The target is a glutathione peroxidase from Alphaproteobacteria, a member of an enzyme family that reduces peroxides.

Target sequence: MTRKNFRYGAVMAAMGMAGLTMAGTAAMAEPAKTAEATEMVDTAATRFVSIDGEPMSLDAYAGNVVLVVNTASKCGFTPQYEGLQALWSEYQDQGLVVVGVPSGDFADQEFDDNAEVKNFCKLNYGVNFPLTEKTHVVGTEAHPFYDYAQKHLGEDAVPKWNFHKILLNREGVPVKAFNSRVEPQSDELVAAVKAELG

The binder is a nanobody with this starting sequence: QVQLQESGGGLVQAGGSLRLSCVASGRISDDDVMVWFRQAPGKERKFVAAIVRTTLYYAESVKGRFTISRDNAKNTVHLQMNSLKPEDTAVYYCHSENPDEGVPYWGKGTQVTVSS

Structure prediction before any mutation:
Amino acid sequence: MTRKNFRYGAVMAAMGMAGLTMAGTAAMAEPAKTAEATEMVDTAATRFVSIDGEPMSLDAYAGNVVLVVNTASKCGFTPQYEGLQALWSEYQDQGLVVVGVPSGDFADQEFDDNAEVKNFCKLNYGVNFPLTEKTHVVGTEAHPFYDYAQKHLGEDAVPKWNFHKILLNREGVPVKAFNSRVEPQSDELVAAVKAELG
Amino acid sequence: QVQLQESGGGLVQAGGSLRLSCVASGRISDDDVMVWFRQAPGKERKFVAAIVRTTLYYAESVKGRFTISRDNAKNTVHLQMNSLKPEDTAVYYCHSENPDEGVPYWGKGTQVTVSS
Repeated sequence: MTRKNFRYGAVMAAMGMAGLTMAGTAAMAEPAKTAEATEMVDTAATRFVSIDGEPMSLDAYAGNVVLVVNTASKCGFTPQYEGLQALWSEYQDQGLVVVGVPSGDFADQEFDDNAEVKNFCKLNYGVNFPLTEKTHVVGTEAHPFYDYAQKHLGEDAVPKWNFHKILLNREGVPVKAFNSRVEPQSDELVAAVKAELG
Repeated sequence: QVQLQESGGGLVQAGGSLRLSCVASGRISDDDVMVWFRQAPGKERKFVAAIVRTTLYYAESVKGRFTISRDNAKNTVHLQMNSLKPEDTAVYYCHSENPDEGVPYWGKGTQVTVSS
């Protein structure tokens, strides 16, 4: 039931019950496909590879609020990993997912070896939220997710440094971006997460 | 365009203290991230402490013993290191990041040696 209310890559409207009762059932649901709302679907913008080398698609998180953060292990903001883990631990039962995207695009501050990145994050900061493989986040080689985010948020979505944050609503639509200085547990970021959680 | 110069390193016995300074040749402000890293022989460079505006960060291994501070009027960042242990032996690097400009700066490092 609740999973049906989370967005999916297909369209569904809600019709056809004789609604009898009513429904207008239509209520509702429907899926949003007939509306202008964007549903997160399995596209190039959602297809990542996990840090373990497995397929990892953001469309598997449909119905969740997703915070996507480009990360680096050798950056001055690296302590934010602890705050990101804490944020996820507090709100995961309400539908938050945090996704880390390791990248060397800013001053080559990330290890080349994905296993080393994973071990570093886990051992030093207790990170248990999903990580992608090392990925480009700016420039002509940027992962298509970043083009998608930029189409929705403009230049605010373009990472300018490590630990830039992009918040997706439950339909997978980018709704806000946060500069690297914005702490994961700051009032600003927490309020935005809670607003999307509903 | 920013050059960073560390000083204050040296040889000290375990339990002792040192105060490192990092002087910047260009302007630094509260919006700049100032960081100390250290690198022990044969090891990777590791985070020690950072100051971001008014927020202070410390590696777990140094919490309670080290204090980072910033004097923007003098373009200087300090690392007060107390209760030093042989494990603190390393070259200490001052590091500056400005997330709006995307260009990091590194000092040349200062050696800290803690003898048992």

Residues are numbered sequentially along each chain, not by an antibody scheme. The site on the target is mostly loop: Lys74 to Phe77, Gln109, Lys160, Trp161, Asn179 to Arg181, and Glu183. Thr78 to Gln80 add a helical stretch. All structures and effects described here are a model's predictions, plausible but never checked by experiment. Each mutant is built on the current lead, the best design so far, and compared with it.

The first mutant combines Asp31→Gln in CDR1 with Gly102→Asp in CDR3, and its predicted affinity is lower. The swaps remove a negative charge from one loop and add one to another. Neither design can be placed reliably on the target, so contacts offer no explanation. The starting design remains the current lead.

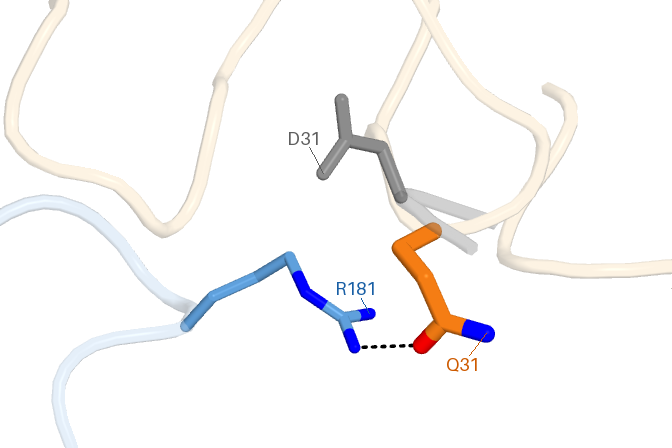
Asp31→Gln near the target's Arg181, with the old side chain gray, the new one orange and target residues blue. Only one of the repeated predictions is pictured each time, with dashes for its possible hydrogen bonds; the description keeps to bonds found in a majority of the models.

With Gly102→Ser and Pro104→Ala, both in CDR3, predicted affinity is higher. A well-defined pose now appears, in which Ser102 hydrogen-bonds to the backbone of the target's Lys160 and Ala104 rests against its Trp161. Serine supplies a hydroxyl, and losing proline may let the loop settle differently, though the two effects cannot be separated. This mutant becomes the current lead.

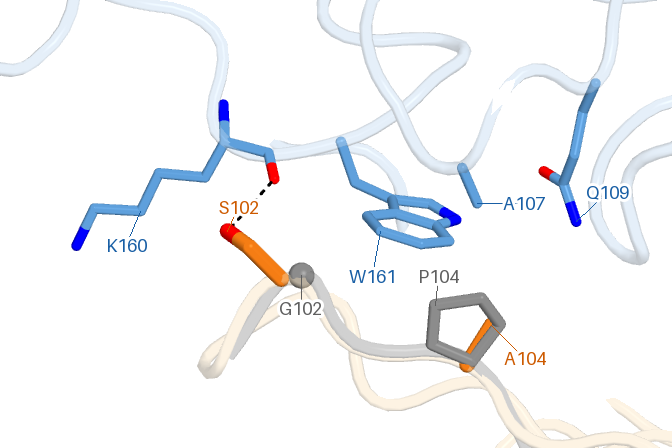
Pro104→Ala and Gly102→Ser beside the target's Gln109, Lys160 and Trp161.

Asp100→Ser and Ser102→Val, again in CDR3, give much lower predicted affinity. In the lead, Asp100 forms a salt bridge with the target's Arg181, and Ser102 bonds to the Lys160 backbone. Serine lacks the charge and valine lacks the hydroxyl. Either loss could explain why the pose becomes uncertain.

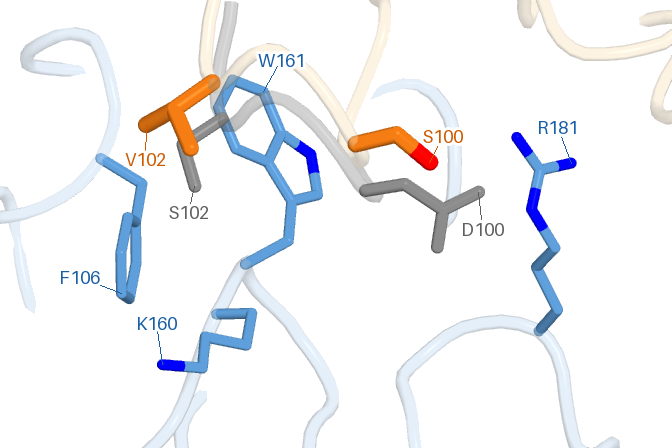
Ser102→Val and Asp100→Ser with the target's Lys160, Trp161 and Arg181.

Next come Thr55→Asn in CDR2 and Glu97→Arg in CDR3, and predicted affinity is far lower, with no dependable pose. Thr55 only grazes the target's Glu183. Glu97, by contrast, hydrogen-bonds to the target's Gly76 backbone, Gln109 and Trp161, and also lies against that tryptophan. Replacing this acceptor with a long, positive donor is the likelier cause.

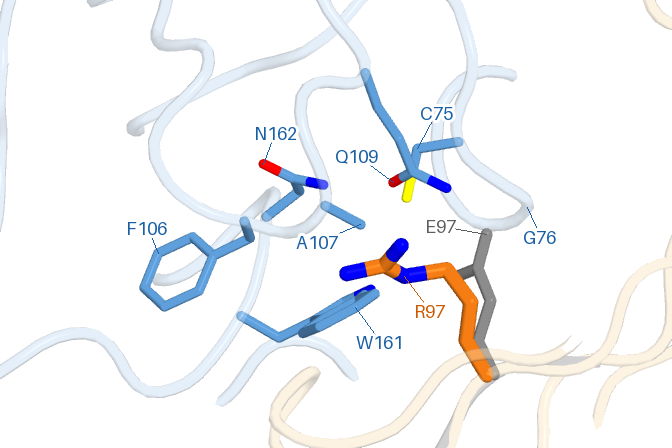
Glu97→Arg, laid onto the earlier design's pose, among the target's Gly76, Gln109 and Trp161.

For Asp31→Ala in CDR1 with Tyr57→Leu in CDR2, predicted affinity is also much lower. Asp31 bonds to the target's Arg181 through its backbone, which alanine could in principle still do. Tyr57 covers the target's Pro79 and hydrogen-bonds to Glu183, whereas leucine has neither ring nor hydroxyl. The mutant has no reliable pose, and either swap may be responsible.

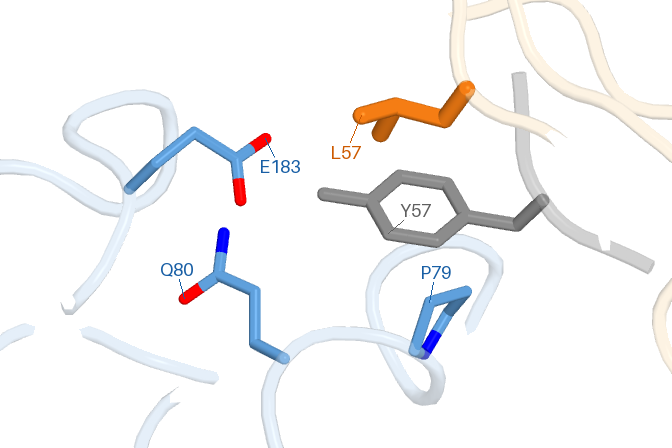
Tyr57→Leu near the target's Pro79, Gln80 and Glu183.

Val33→Leu in CDR1 and Tyr57→Trp in CDR2 make predicted affinity much higher. Leu33 meets the target's Gly76 and Phe77, as valine did. Trp57 gives up the hydrogen bond to Glu183 but spreads across Phe77, Pro79 and Glu183. Together, the larger side chains probably fill this mostly nonpolar patch better.

Other binder residues adjust too. Asp31 and Val52 now lean on the target's Arg181, and Asp100 gains a hydrogen bond to Asn179, while Phe37 leaves Lys74 and Val52 leaves Phe77. Both swaps are carried forward in the current lead.

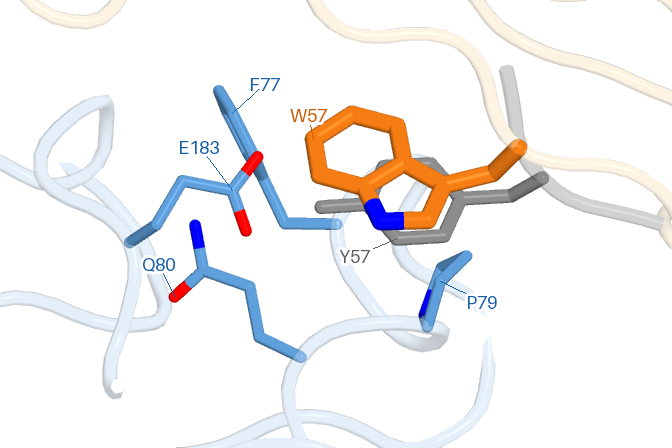
Tyr57→Trp with the target's Phe77, Pro79, Gln80 and Glu183.

The CDR3 pair Pro99→Lys and Ala104→Tyr leaves predicted affinity far lower and the pose unresolved. Pro99 nestles among the target's Phe77, Trp161, Ser180 and Arg181, where lysine would bring a flexible chain and a positive charge close to arginine. Tyrosine, meanwhile, needs much more room than Ala104 beside Trp161.

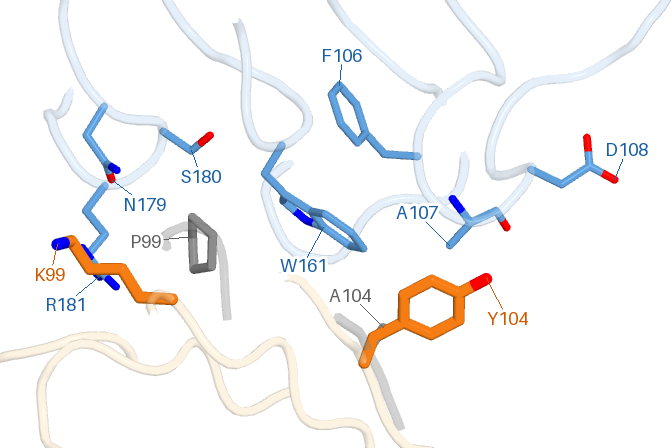
Pro99→Lys and Ala104→Tyr, laid onto the earlier design's pose, near the target's Ala107, Trp161, Ser180 and Arg181.

When Glu97→Leu accompanies Pro99→Ile, predicted affinity is much lower. No clear binding mode remains. Leucine cannot make Glu97's hydrogen bonds to the target's Gly76, Gln109 and Trp161. Isoleucine is nonpolar like proline but lacks its compact ring and backbone restraint. Greasy side chains alone do not appear to satisfy this region.

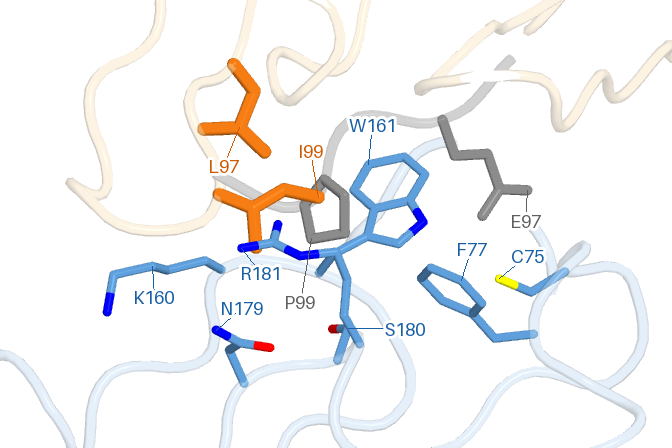
Pro99→Ile and Glu97→Leu with the target's Phe77, Trp161, Ser180 and Arg181.

Arg53→Phe in CDR2 with Asp100→Asn in CDR3 yields far lower predicted affinity. Arg53 lies against the target's Arg181 despite their like charges, and phenylalanine hardly reaches it. Asn100 loses the salt bridge to Arg181 and the hydrogen bond to Asn179, merely brushing Lys160 and Arg181. Since asparagine is so close to aspartate in shape, the charge probably matters here, although Phe53 may contribute.

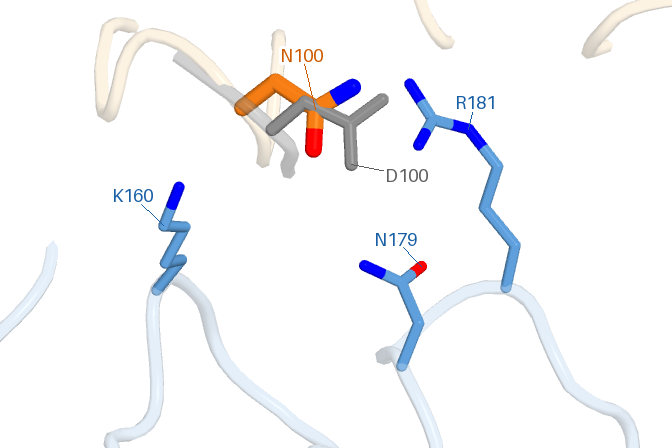
Asp100→Asn beside the target's Lys160, Asn179 and Arg181.

Pairing Trp57→Phe with Glu97→His makes predicted affinity much lower. Phenylalanine offers less surface to the target's Phe77, Pro79 and Glu183, and histidine lacks the carboxylate suited to the donors around Gly76, Gln109 and Trp161. The pose is uncertain, as with the earlier replacements of Glu97, though each came with a second swap.

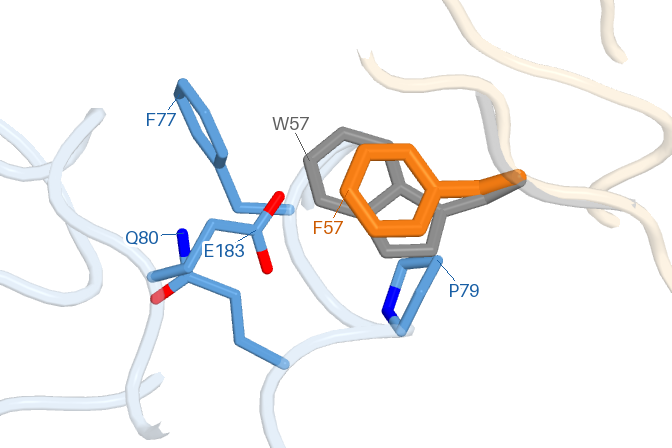
Trp57→Phe, laid onto the earlier design's pose, near the target's Phe77, Pro79 and Glu183.

After Val35→Ile in CDR1 and Asn98→Gly in CDR3, predicted affinity is far lower, and the binder has no settled position. Val35 sits against the target's Gly76, where an extra carbon may not fit. Asn98 makes only glancing contact with Arg181, but glycine could loosen the loop between Glu97 and Pro99.

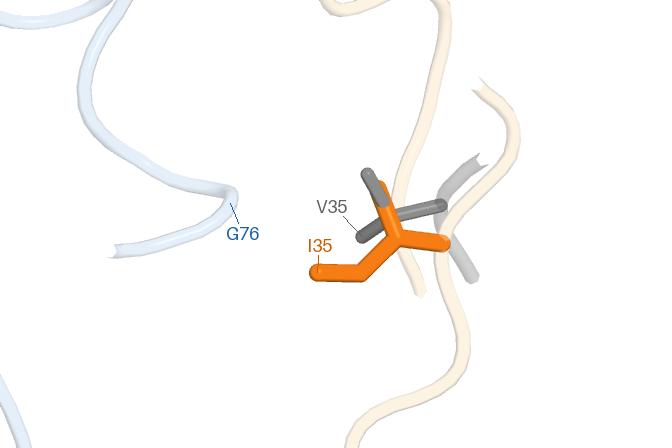
Val35→Ile next to the target's Gly76.

The mutant with Leu33→Pro in CDR1 and Val52→Ser in CDR2 has much lower predicted affinity. Pro33 still touches the target's Gly76 and Phe77, but Ser52 loses valine's contact with Arg181. That arginine also loses Arg53 and its bond to the Asp31 backbone. The binder's Asp32 now lies against it and forms a salt bridge, and Trp57 bonds to the target's Glu82, but these gains apparently do not compensate.

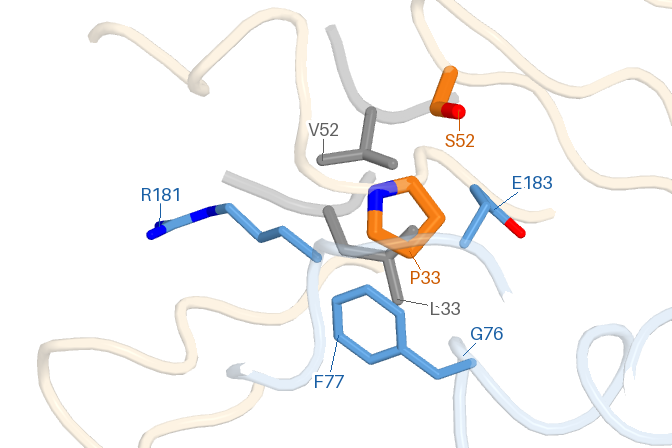
Leu33→Pro and Val52→Ser with the target's Gly76, Phe77, Arg181 and Glu183.

With Thr55→Val and Ala104→Tyr, predicted affinity is lower. In the lead, Thr55 both touches and hydrogen-bonds to the target's Glu183. Valine keeps only the touch, which may account for the decline. Tyr104 reaches the target's Ala107 as well as Trp161. Because the pose survives here, Lys99 looks the likelier reason it vanished in the earlier Tyr104 mutant.

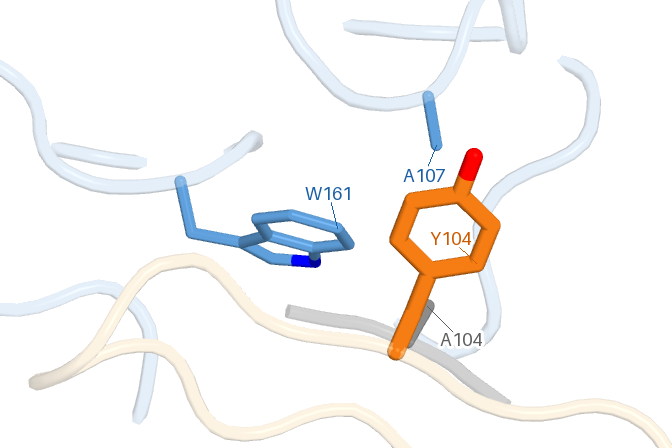
Ala104→Tyr beside the target's Ala107 and Trp161.

Arg53→Glu and Trp57→Met, both in CDR2, leave predicted affinity about the same. Glu53 removes the like-charge pairing with the target's Arg181 but scarcely contacts it. Met57 keeps Pro79 and lets go of Phe77 and Glu183. Relieved repulsion may offset lost packing, or neither swap may matter much. The current lead stays.

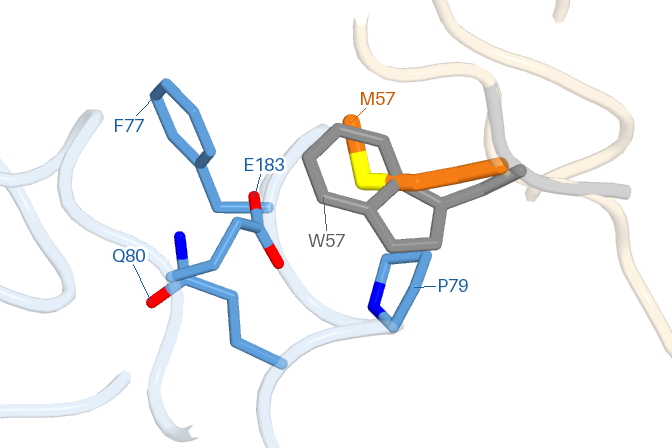
Trp57→Met near the target's Phe77, Pro79 and Glu183.

Combining Thr55→His with Ala104→Val gives far lower predicted affinity. His55 preserves both the packing and the hydrogen bond with the target's Glu183, and Val104 adds Ala107 to its Trp161 contact. The only visible loss is the bond from Asp100 to the target's Asn179, so the contacts do not fully explain so large a drop.

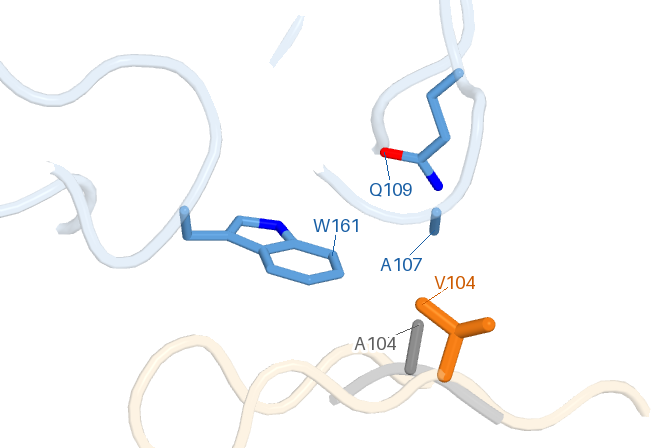
Ala104→Val with the target's Ala107, Gln109 and Trp161.

The best design overall carries Val33→Leu, Tyr57→Trp, Gly102→Ser and Pro104→Ala. Its predicted affinity is much higher than that of the start, and its interface is modelled with confidence.

Final sequence: QVQLQESGGGLVQAGGSLRLSCVASGRISDDDLMVWFRQAPGKERKFVAAIVRTTLWYAESVKGRFTISRDNAKNTVHLQMNSLKPEDTAVYYCHSENPDESVAYWGKGTQVTVSS

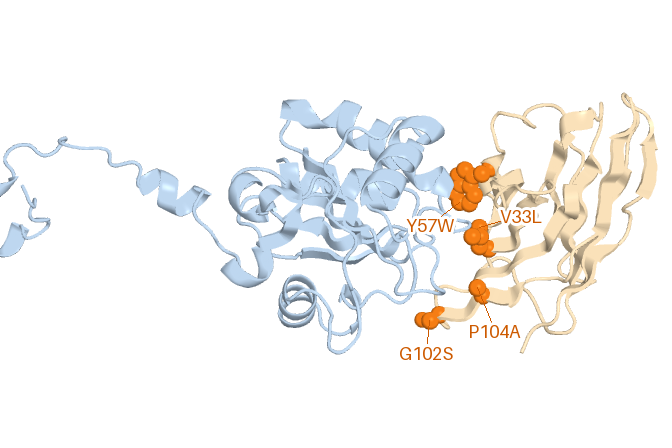
The final complex, with the target pale blue, the binder pale orange and side chains that differ from the start as orange spheres.

Because every swap came in a pair, preferences at single positions are inferences. The predictions favor nonpolar cover over the target's Gly76, Phe77 and Pro79, supplied by the binder's Leu33, Val35, framework Phe47 and Trp57. Methionine can serve at 57, at least alongside Glu53. Around the target's Trp161, they favor an acidic hydrogen-bond acceptor at 97, a compact proline at 99 and a small alanine at 104, with Ser102 bonding to the nearby Lys160 backbone. The target's Arg181 is best met by a negative Asp100, supported by Asp31 and Val52, and its Glu183 by a small hydroxyl side chain at 55.

The predictions argue against removing the carboxylates at 97 and 100, replacing Pro99, adding bulk at 35 or 104, and loosening or kinking the loops with Gly98 or Pro33. On this target, gaining a contact does not by itself mean higher predicted affinity.